# Mutating a nanobody against a Fromanvirus Gp84-like protein

The target is a Gp84-like domain-containing protein from an unclassified Fromanvirus: MYQLTLTKHHDPDGTLVVTGDSITKLLEAMNEAADRHGYYTTWIEPRSHGNIFRLDDDTEPVGAWEVSKL

The starting nanobody, numbered sequentially along its chain, is: QVQLQESGGGLVQAGGSLRLSCAASGNVFNIVLTGWYRQAPGKERELVASIMSLGITYYADSVKGRFTISRDNAKNTVYLQMNSLKPEDTAVYYCAAIARLDGFIPGVLVPTKKYWGQGTQVTVSS

Predicted starting complex, target first:
Amino acid sequence: MYQLTLTKHHDPDGTLVVTGDSITKLLEAMNEAADRHGYYTTWIEPRSHGNIFRLDDDTEPVGAWEVSKL
Amino acid sequence: QVQLQESGGGLVQAGGSLRLSCAASGNVFNIVLTGWYRQAPGKERELVASIMSLGITYYADSVKGRFTISRDNAKNTVYLQMNSLKPEDTAVYYCAAIARLDGFIPGVLVPTKKYWGQGTQVTVSS
Repeated sequence: MYQLTLTKHHDPDGTLVVTGDSITKLLEAMNEAADRHGYYTTWIEPRSHGNIFRLDDDTEPVGAWEVSKL
Repeated sequence: QVQLQESGGGLVQAGGSLRLSCAASGNVFNIVLTGWYRQAPGKERELVASIMSLGITYYADSVKGRFTISRDNAKNTVYLQMNSLKPEDTAVYYCAAIARLDGFIPGVLVPTKKYWGQGTQVTVSS
């Protein structure tokens, strides 16, 4: 069981948490939702976390994501 | 249930340094994000810095390069190192943590709750 956490830097109260059995499926769902809402994601080694950017203004990240094992 | 206790505030001259500590107790493994906020008299509370469980940090523009947030997992404590302090940094500083609740359903958003400390005064004299 894995936990995905998404946060917006300027709105931490909007932090989202979801769980699932597959990291691949969690990240695919995150990236699909990000694309629908005008965002894209990157990762930082060792690929358990990364940044979230606005597609229309990617000068700085607007949020972050991380995956951890429960 | 998460409890937060701030410490390290005080009076310092401009250009000086302070280190704030935020010690967490209770369901500390449920914390997903810890942040420092500040509120000056007559102003709204504002986010200063935050740190996620795996160490991703964020800083407000007004403190970048001067403040550093860090975490000591063995002590369940988050620190705010404040260097090159200015009179404009004078405020009550609050620690806050966002924690997930228990009771997971795969694929369903897990509810979260925000917990606050009581605050610590930082006063920077010119």

All structures and outcomes here are computed predictions about the interface, not measurements.

## Round 1

Changing the nanobody's Ser53 to Leu, in CDR2, is predicted to boost binding. The backbone hydrogen bond to target Glu66 survives while serine's side-chain bond disappears, so the contacts do not explain the gain. Leu53 carries forward.

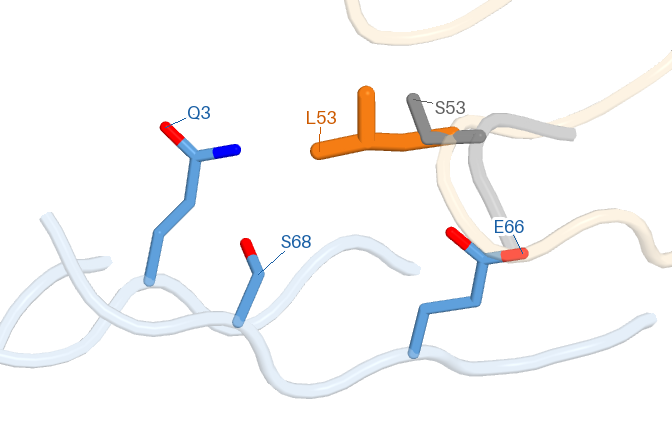
Ser53 to Leu near Gln3, Glu66 and Ser68, with the old side chain gray, the new one orange and target residues blue. In every panel, a dashed line is a polar contact in that particular model; the text counts only contacts that most of the models share.

## Round 2

With Arg100 to Phe in CDR3, predicted binding is far weaker, and no reliable pose emerges. Arginine hydrogen-bonds to target Gln3 and rests against Val17. Phenylalanine cannot supply that polar link, which may be the problem. Arg100 stays.

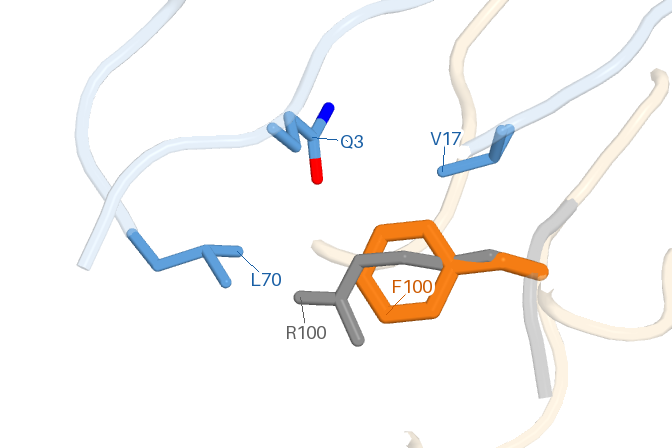
Arg100 to Phe, with target Gln3, Val17 and Leu70.

## Round 3

Val32 to Lys in CDR1, with Met52 to His and Tyr58 to Leu in CDR2, ranks far lower and is dropped. The original residues cover target Thr5 and Val17 (Val32), Thr5, Thr7, Ala64 and Glu66 (Met52), and His9 and His10 (Tyr58). The variant cannot be placed confidently. More polar side chains may suit the strand surface poorly, but no mutation can be singled out.

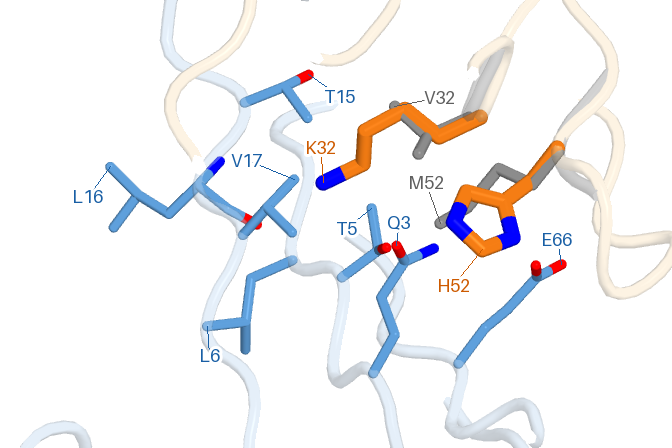
Met52 to His and Val32 to Lys, laid onto the earlier design's pose near target Thr5, Val17 and Glu66.

## Round 4

Leu53 to Asn and, in CDR3, Phe104 to Tyr come out ahead in the prediction, and both are kept. Asn53 retains the backbone bond to target Glu66, and Tyr104 lies on Thr19 and Leu70 as phenylalanine did. Elsewhere, Leu33, Leu54 and Ile56 pick up target Pro12, His49 and Gly50, respectively, so the benefit may come from a subtly better fit.

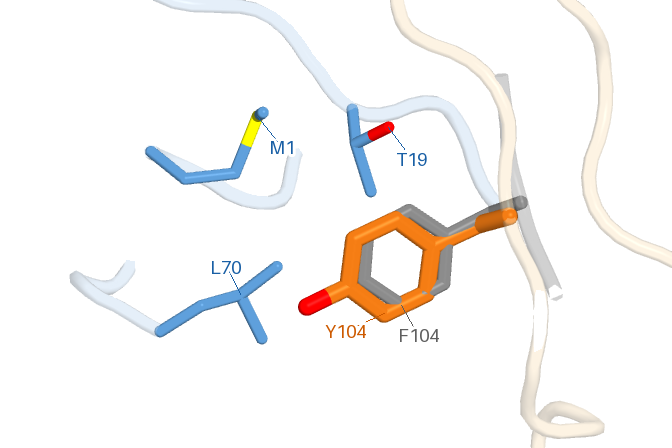
Phe104 to Tyr, with target Met1, Thr19 and Leu70.

## Round 5

Predicted binding is stronger with Ile56 to Met in CDR2, plus Leu109 to Phe and Val110 to Gln in CDR3. Met56 adds target Ile44 and Glu66 to isoleucine's His49, Gly50 and Ala64, and both it and Gly55 gain backbone bonds to Glu66. Phe109 reaches beyond target Leu16 to Leu6, Val18 and the helix residues Ala29 and Ala33. Gln110 gives up packing on target Val17 but keeps their backbone pairing.

Wider hydrophobic coverage plausibly drives the gain, though the credit cannot be divided. All three mutations join the best design so far.

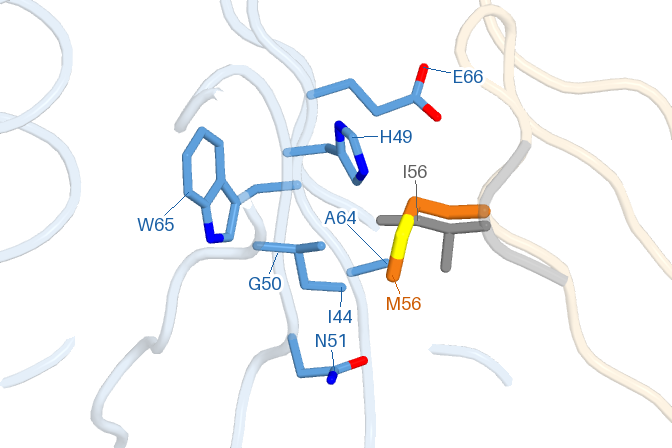
Ile56 to Met, with target Ile44, His49, Gly50, Ala64 and Glu66.

## Round 6

Val108 to Trp and Thr112 to Asn, both in CDR3, fall far behind in the prediction and are discarded. Tryptophan, like valine, only grazes the target. Asn112 still bonds to the backbone of target Thr15 but loses threonine's packing there. Phe109 also leaves target Leu6 and Ala29, suggesting a less well seated loop.

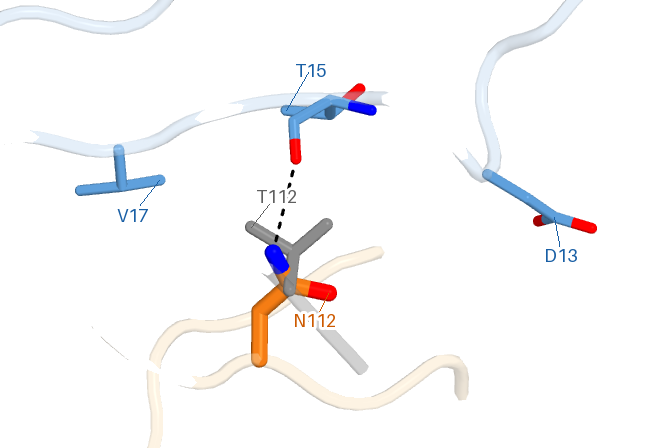
Thr112 to Asn, with target Asp13, Thr15 and Val17.

## Round 7

Leu54 to Val in CDR2 and Pro106 to Arg in CDR3 are predicted to diminish binding sharply. Val54 keeps target Glu66 and trades Ser48 for His49, while Arg106 loses proline's faint contact with Met1 and Thr19. Tyr58 and Arg100 lose packing too. Proline's rigidity may help shape the loop, though its role is not isolated. Neither mutation stays.

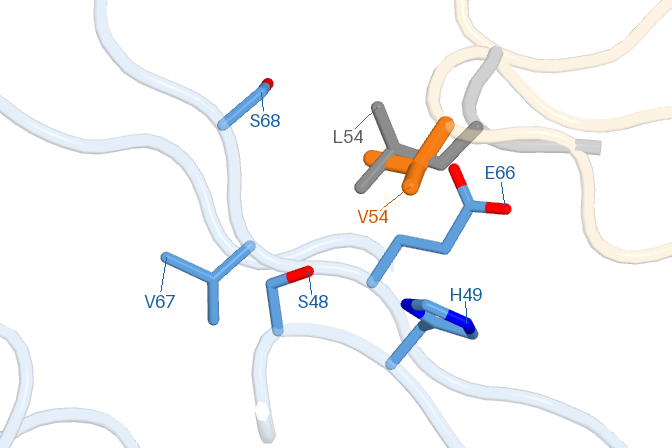
Leu54 to Val, with target Ser48, His49 and Glu66.

## Round 8

Met52 to Phe with Met56 to Ser ranks much lower and is set aside. Phe52 touches the same target residues as methionine. Ser56 hydrogen-bonds to target Glu66 but abandons Ile44, Gly50 and Ala64, and Gly55 loses its backbone bond. The new polar contact probably cannot repay the lost packing.

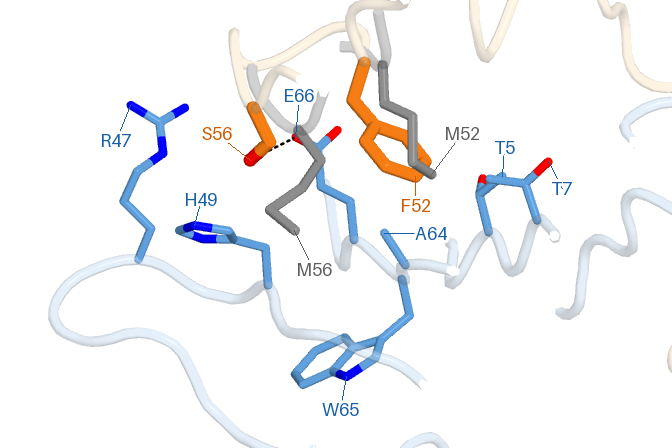
Met52 to Phe and Met56 to Ser, with target Thr5, Thr7, His49, Ala64 and Glu66.

## Round 9

Phe29 to Ser in CDR1, together with Met56 to Ile, gives weaker predicted binding and is not kept. Neither residue at 29 contacts the target consistently. Ile56 reaches only target His49 and Ala64, and the backbone bonds from positions 55 and 56 to Glu66 vanish. Methionine's flexible reach seems useful, although Ser29 could affect the nanobody's own fold.

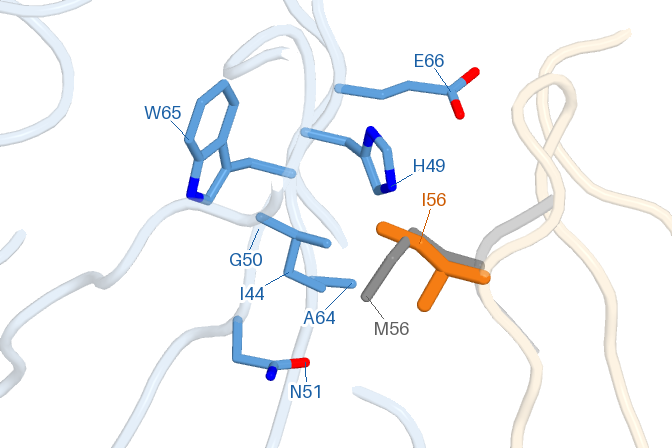
Met56 to Ile, with target Ile44, His49, Gly50, Ala64 and Glu66.

## Round 10

The combination of Asn53 to Arg, Arg100 to Trp and Tyr104 to Phe comes out far behind in the prediction and is dropped. Trp100 touches target Gln3 but loses the hydrogen bond and the Val17 contact, while Phe104 lets go of Leu70. Arg53 forms its own bond to Gln3, apparently without compensating. This echoes round 2, where an aromatic also replaces Arg100.

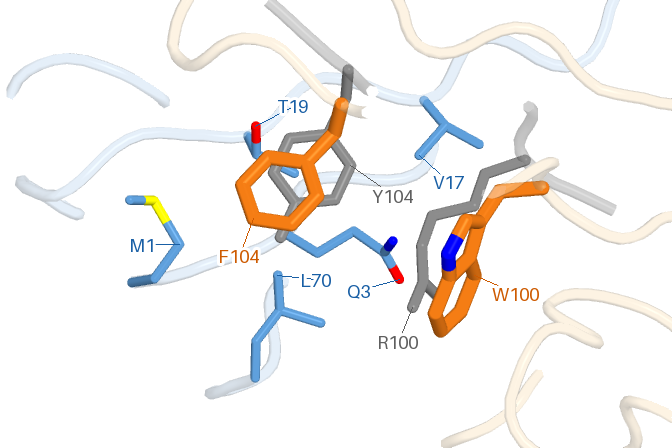
Arg100 to Trp and Tyr104 to Phe, with target Gln3, Val17, Thr19 and Leu70.

## Round 11

On its own, Tyr58 to Arg is predicted to diminish binding greatly. Tyrosine lies against target His9 and His10 and hydrogen-bonds to His10, whereas arginine packs and bonds only with His9. Met52 and Gly55 also lose contacts, suggesting that the tyrosine helps position CDR2. Tyr58 stays.

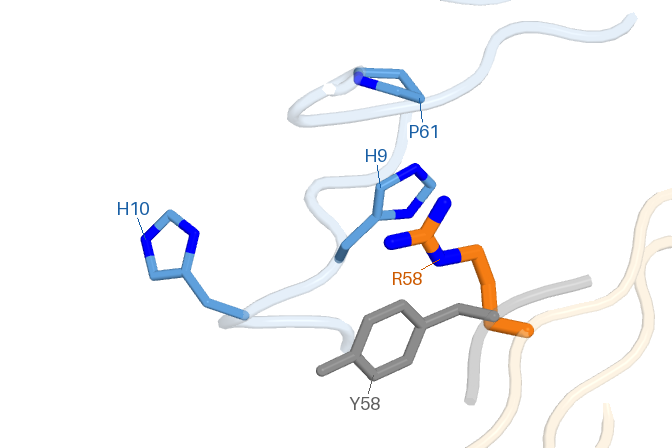
Tyr58 to Arg, with target His9, His10 and Pro61.

## Round 12

Leu54 to Met with Tyr58 to Asn ranks lower, so both are left behind. Met54 holds target Glu66 but not Ser48. The shorter Asn58 touches target His9 and loses His10 entirely, again hinting that both histidines need covering.

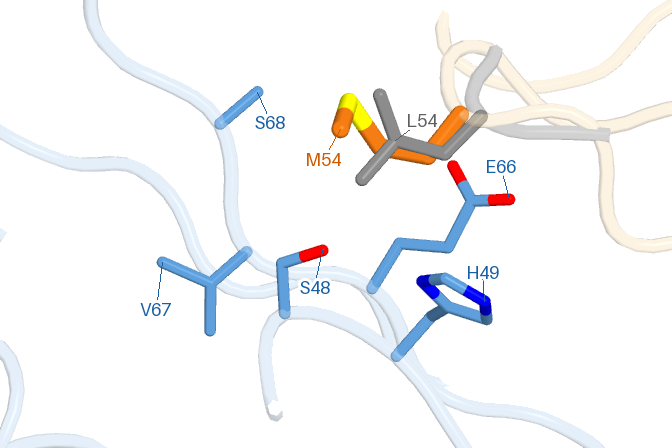
Leu54 to Met, with target Ser48, His49 and Glu66.

## Round 13

Gly55 to Asn in CDR2 leaves predicted binding essentially unchanged and is not adopted. The backbone bond to target Glu66 fades to a glancing contact, while Tyr104 gains target Met1. That bond alone therefore seems dispensable.

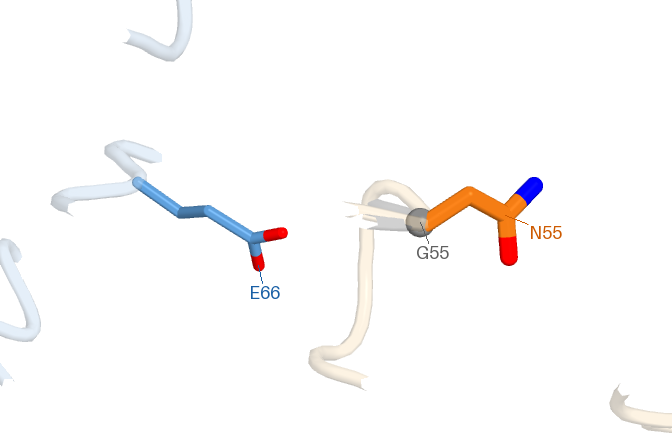
Gly55 to Asn, with target Glu66.

## Round 14

Predicted binding is much weaker with Asn53 to Arg and Met56 to Gly, and neither carries forward. Arg53 simply preserves the backbone bond to target Glu66. Gly56, lacking a side chain, vacates target Ile44, His49, Gly50 and Ala64. That uncovered surface is a likely cost, though arginine may contribute.

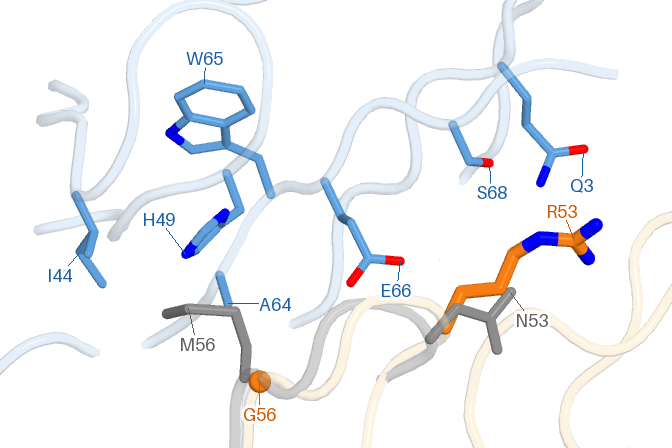
Met56 to Gly and Asn53 to Arg, with target Gln3, Ile44, His49, Ala64 and Glu66.

## Round 15

Asn53 to Lys and Phe109 to Leu come out behind in the prediction and are dropped. Lys53 keeps the backbone bond to target Glu66. Leu109 retreats to target Leu16 alone, and Thr112 loses Thr15. Leucine appears too small to span the hydrophobic patch between strands and helix, although lysine may share the blame.

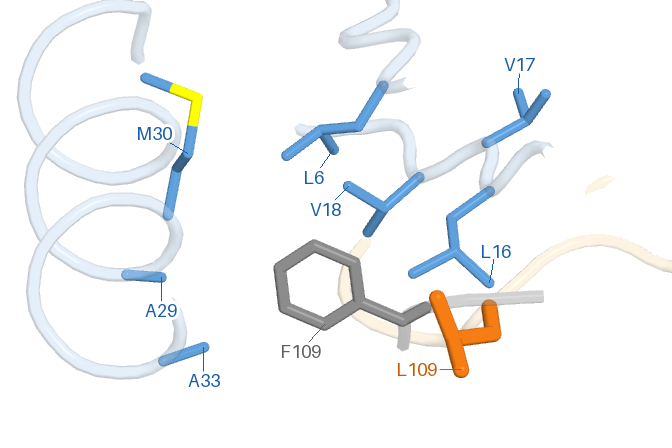
Phe109 to Leu, with target Leu6, Leu16, Val18, Ala29 and Ala33.

## Round 16

Asn53 to His ranks lower, so asparagine stays. The backbone bond to target Glu66 persists, and the only loss is Tyr104's contact with target Leu70. The contacts offer no clear explanation.

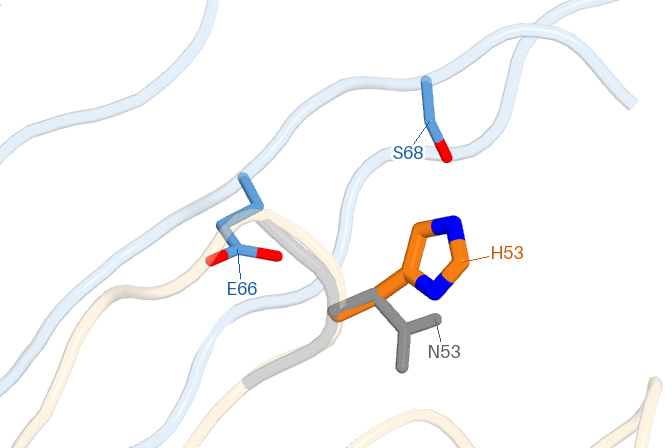
Asn53 to His, with target Glu66 and Ser68.

## Round 17

Leu33 to Ile in CDR1, Tyr58 to Phe, and Ile105 to Leu in CDR3 are together predicted to diminish binding, and none is kept. Ile33 still meets target Thr7, and position 105 still only brushes Thr19. Phe58 covers both target histidines but lacks the hydroxyl that bonds to His10. That may matter, as may Phe109 slipping off target Leu6 and Ala29.

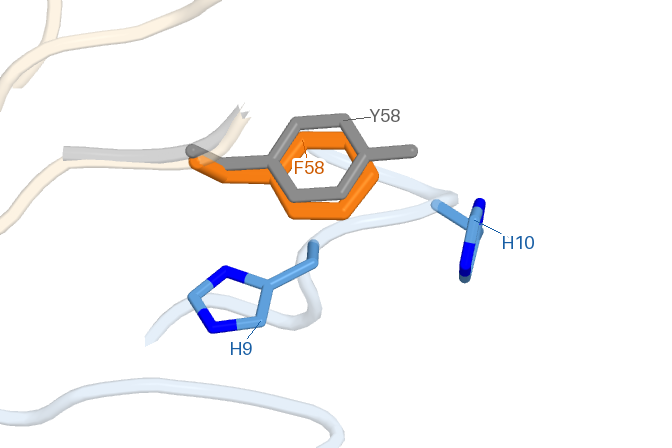
Tyr58 to Phe, with target His9 and His10.

## What the predictions favor

The best design overall comes from round 5 and ranks far higher than the start, with a confidently predicted interface. It carries Ser53 to Asn, Ile56 to Met, Phe104 to Tyr, Leu109 to Phe and Val110 to Gln.

Its sequence is: QVQLQESGGGLVQAGGSLRLSCAASGNVFNIVLTGWYRQAPGKERELVASIMNLGMTYYADSVKGRFTISRDNAKNTVYLQMNSLKPEDTAVYYCAAIARLDGYIPGVFQPTKKYWGQGTQVTVSS

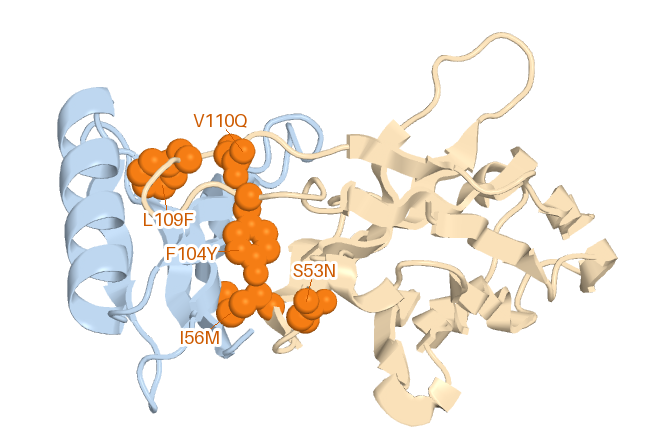
The final complex, with the target pale blue, the nanobody pale orange and side chains that differ from the start as orange spheres.

The predictions favor a long, flexible hydrophobic residue at nanobody position 56, reaching target Ile44, His49 and Ala64, and an aromatic at 109, spanning Leu6, Leu16, Val18 and the helix. They also favor tyrosine at 58 for target His9 and His10, and arginine at 100 for Gln3 and Val17.

Supporting these, the nanobody's CDR2 backbone bonds to target Glu66, Gly107 and Gln110 pair with the strand at Thr19 and Val17, Met52 covers Thr5 and Thr7, and Lys114 forms a salt bridge with Asp13.

The predictions argue against shortening nanobody residues 56 or 109, placing aromatics at 100, replacing Tyr58, or putting His, Lys or Arg at 53. Much of this rests on combined mutations; the clearest single-mutation evidence supports keeping Tyr58 and Arg100 and avoiding His53.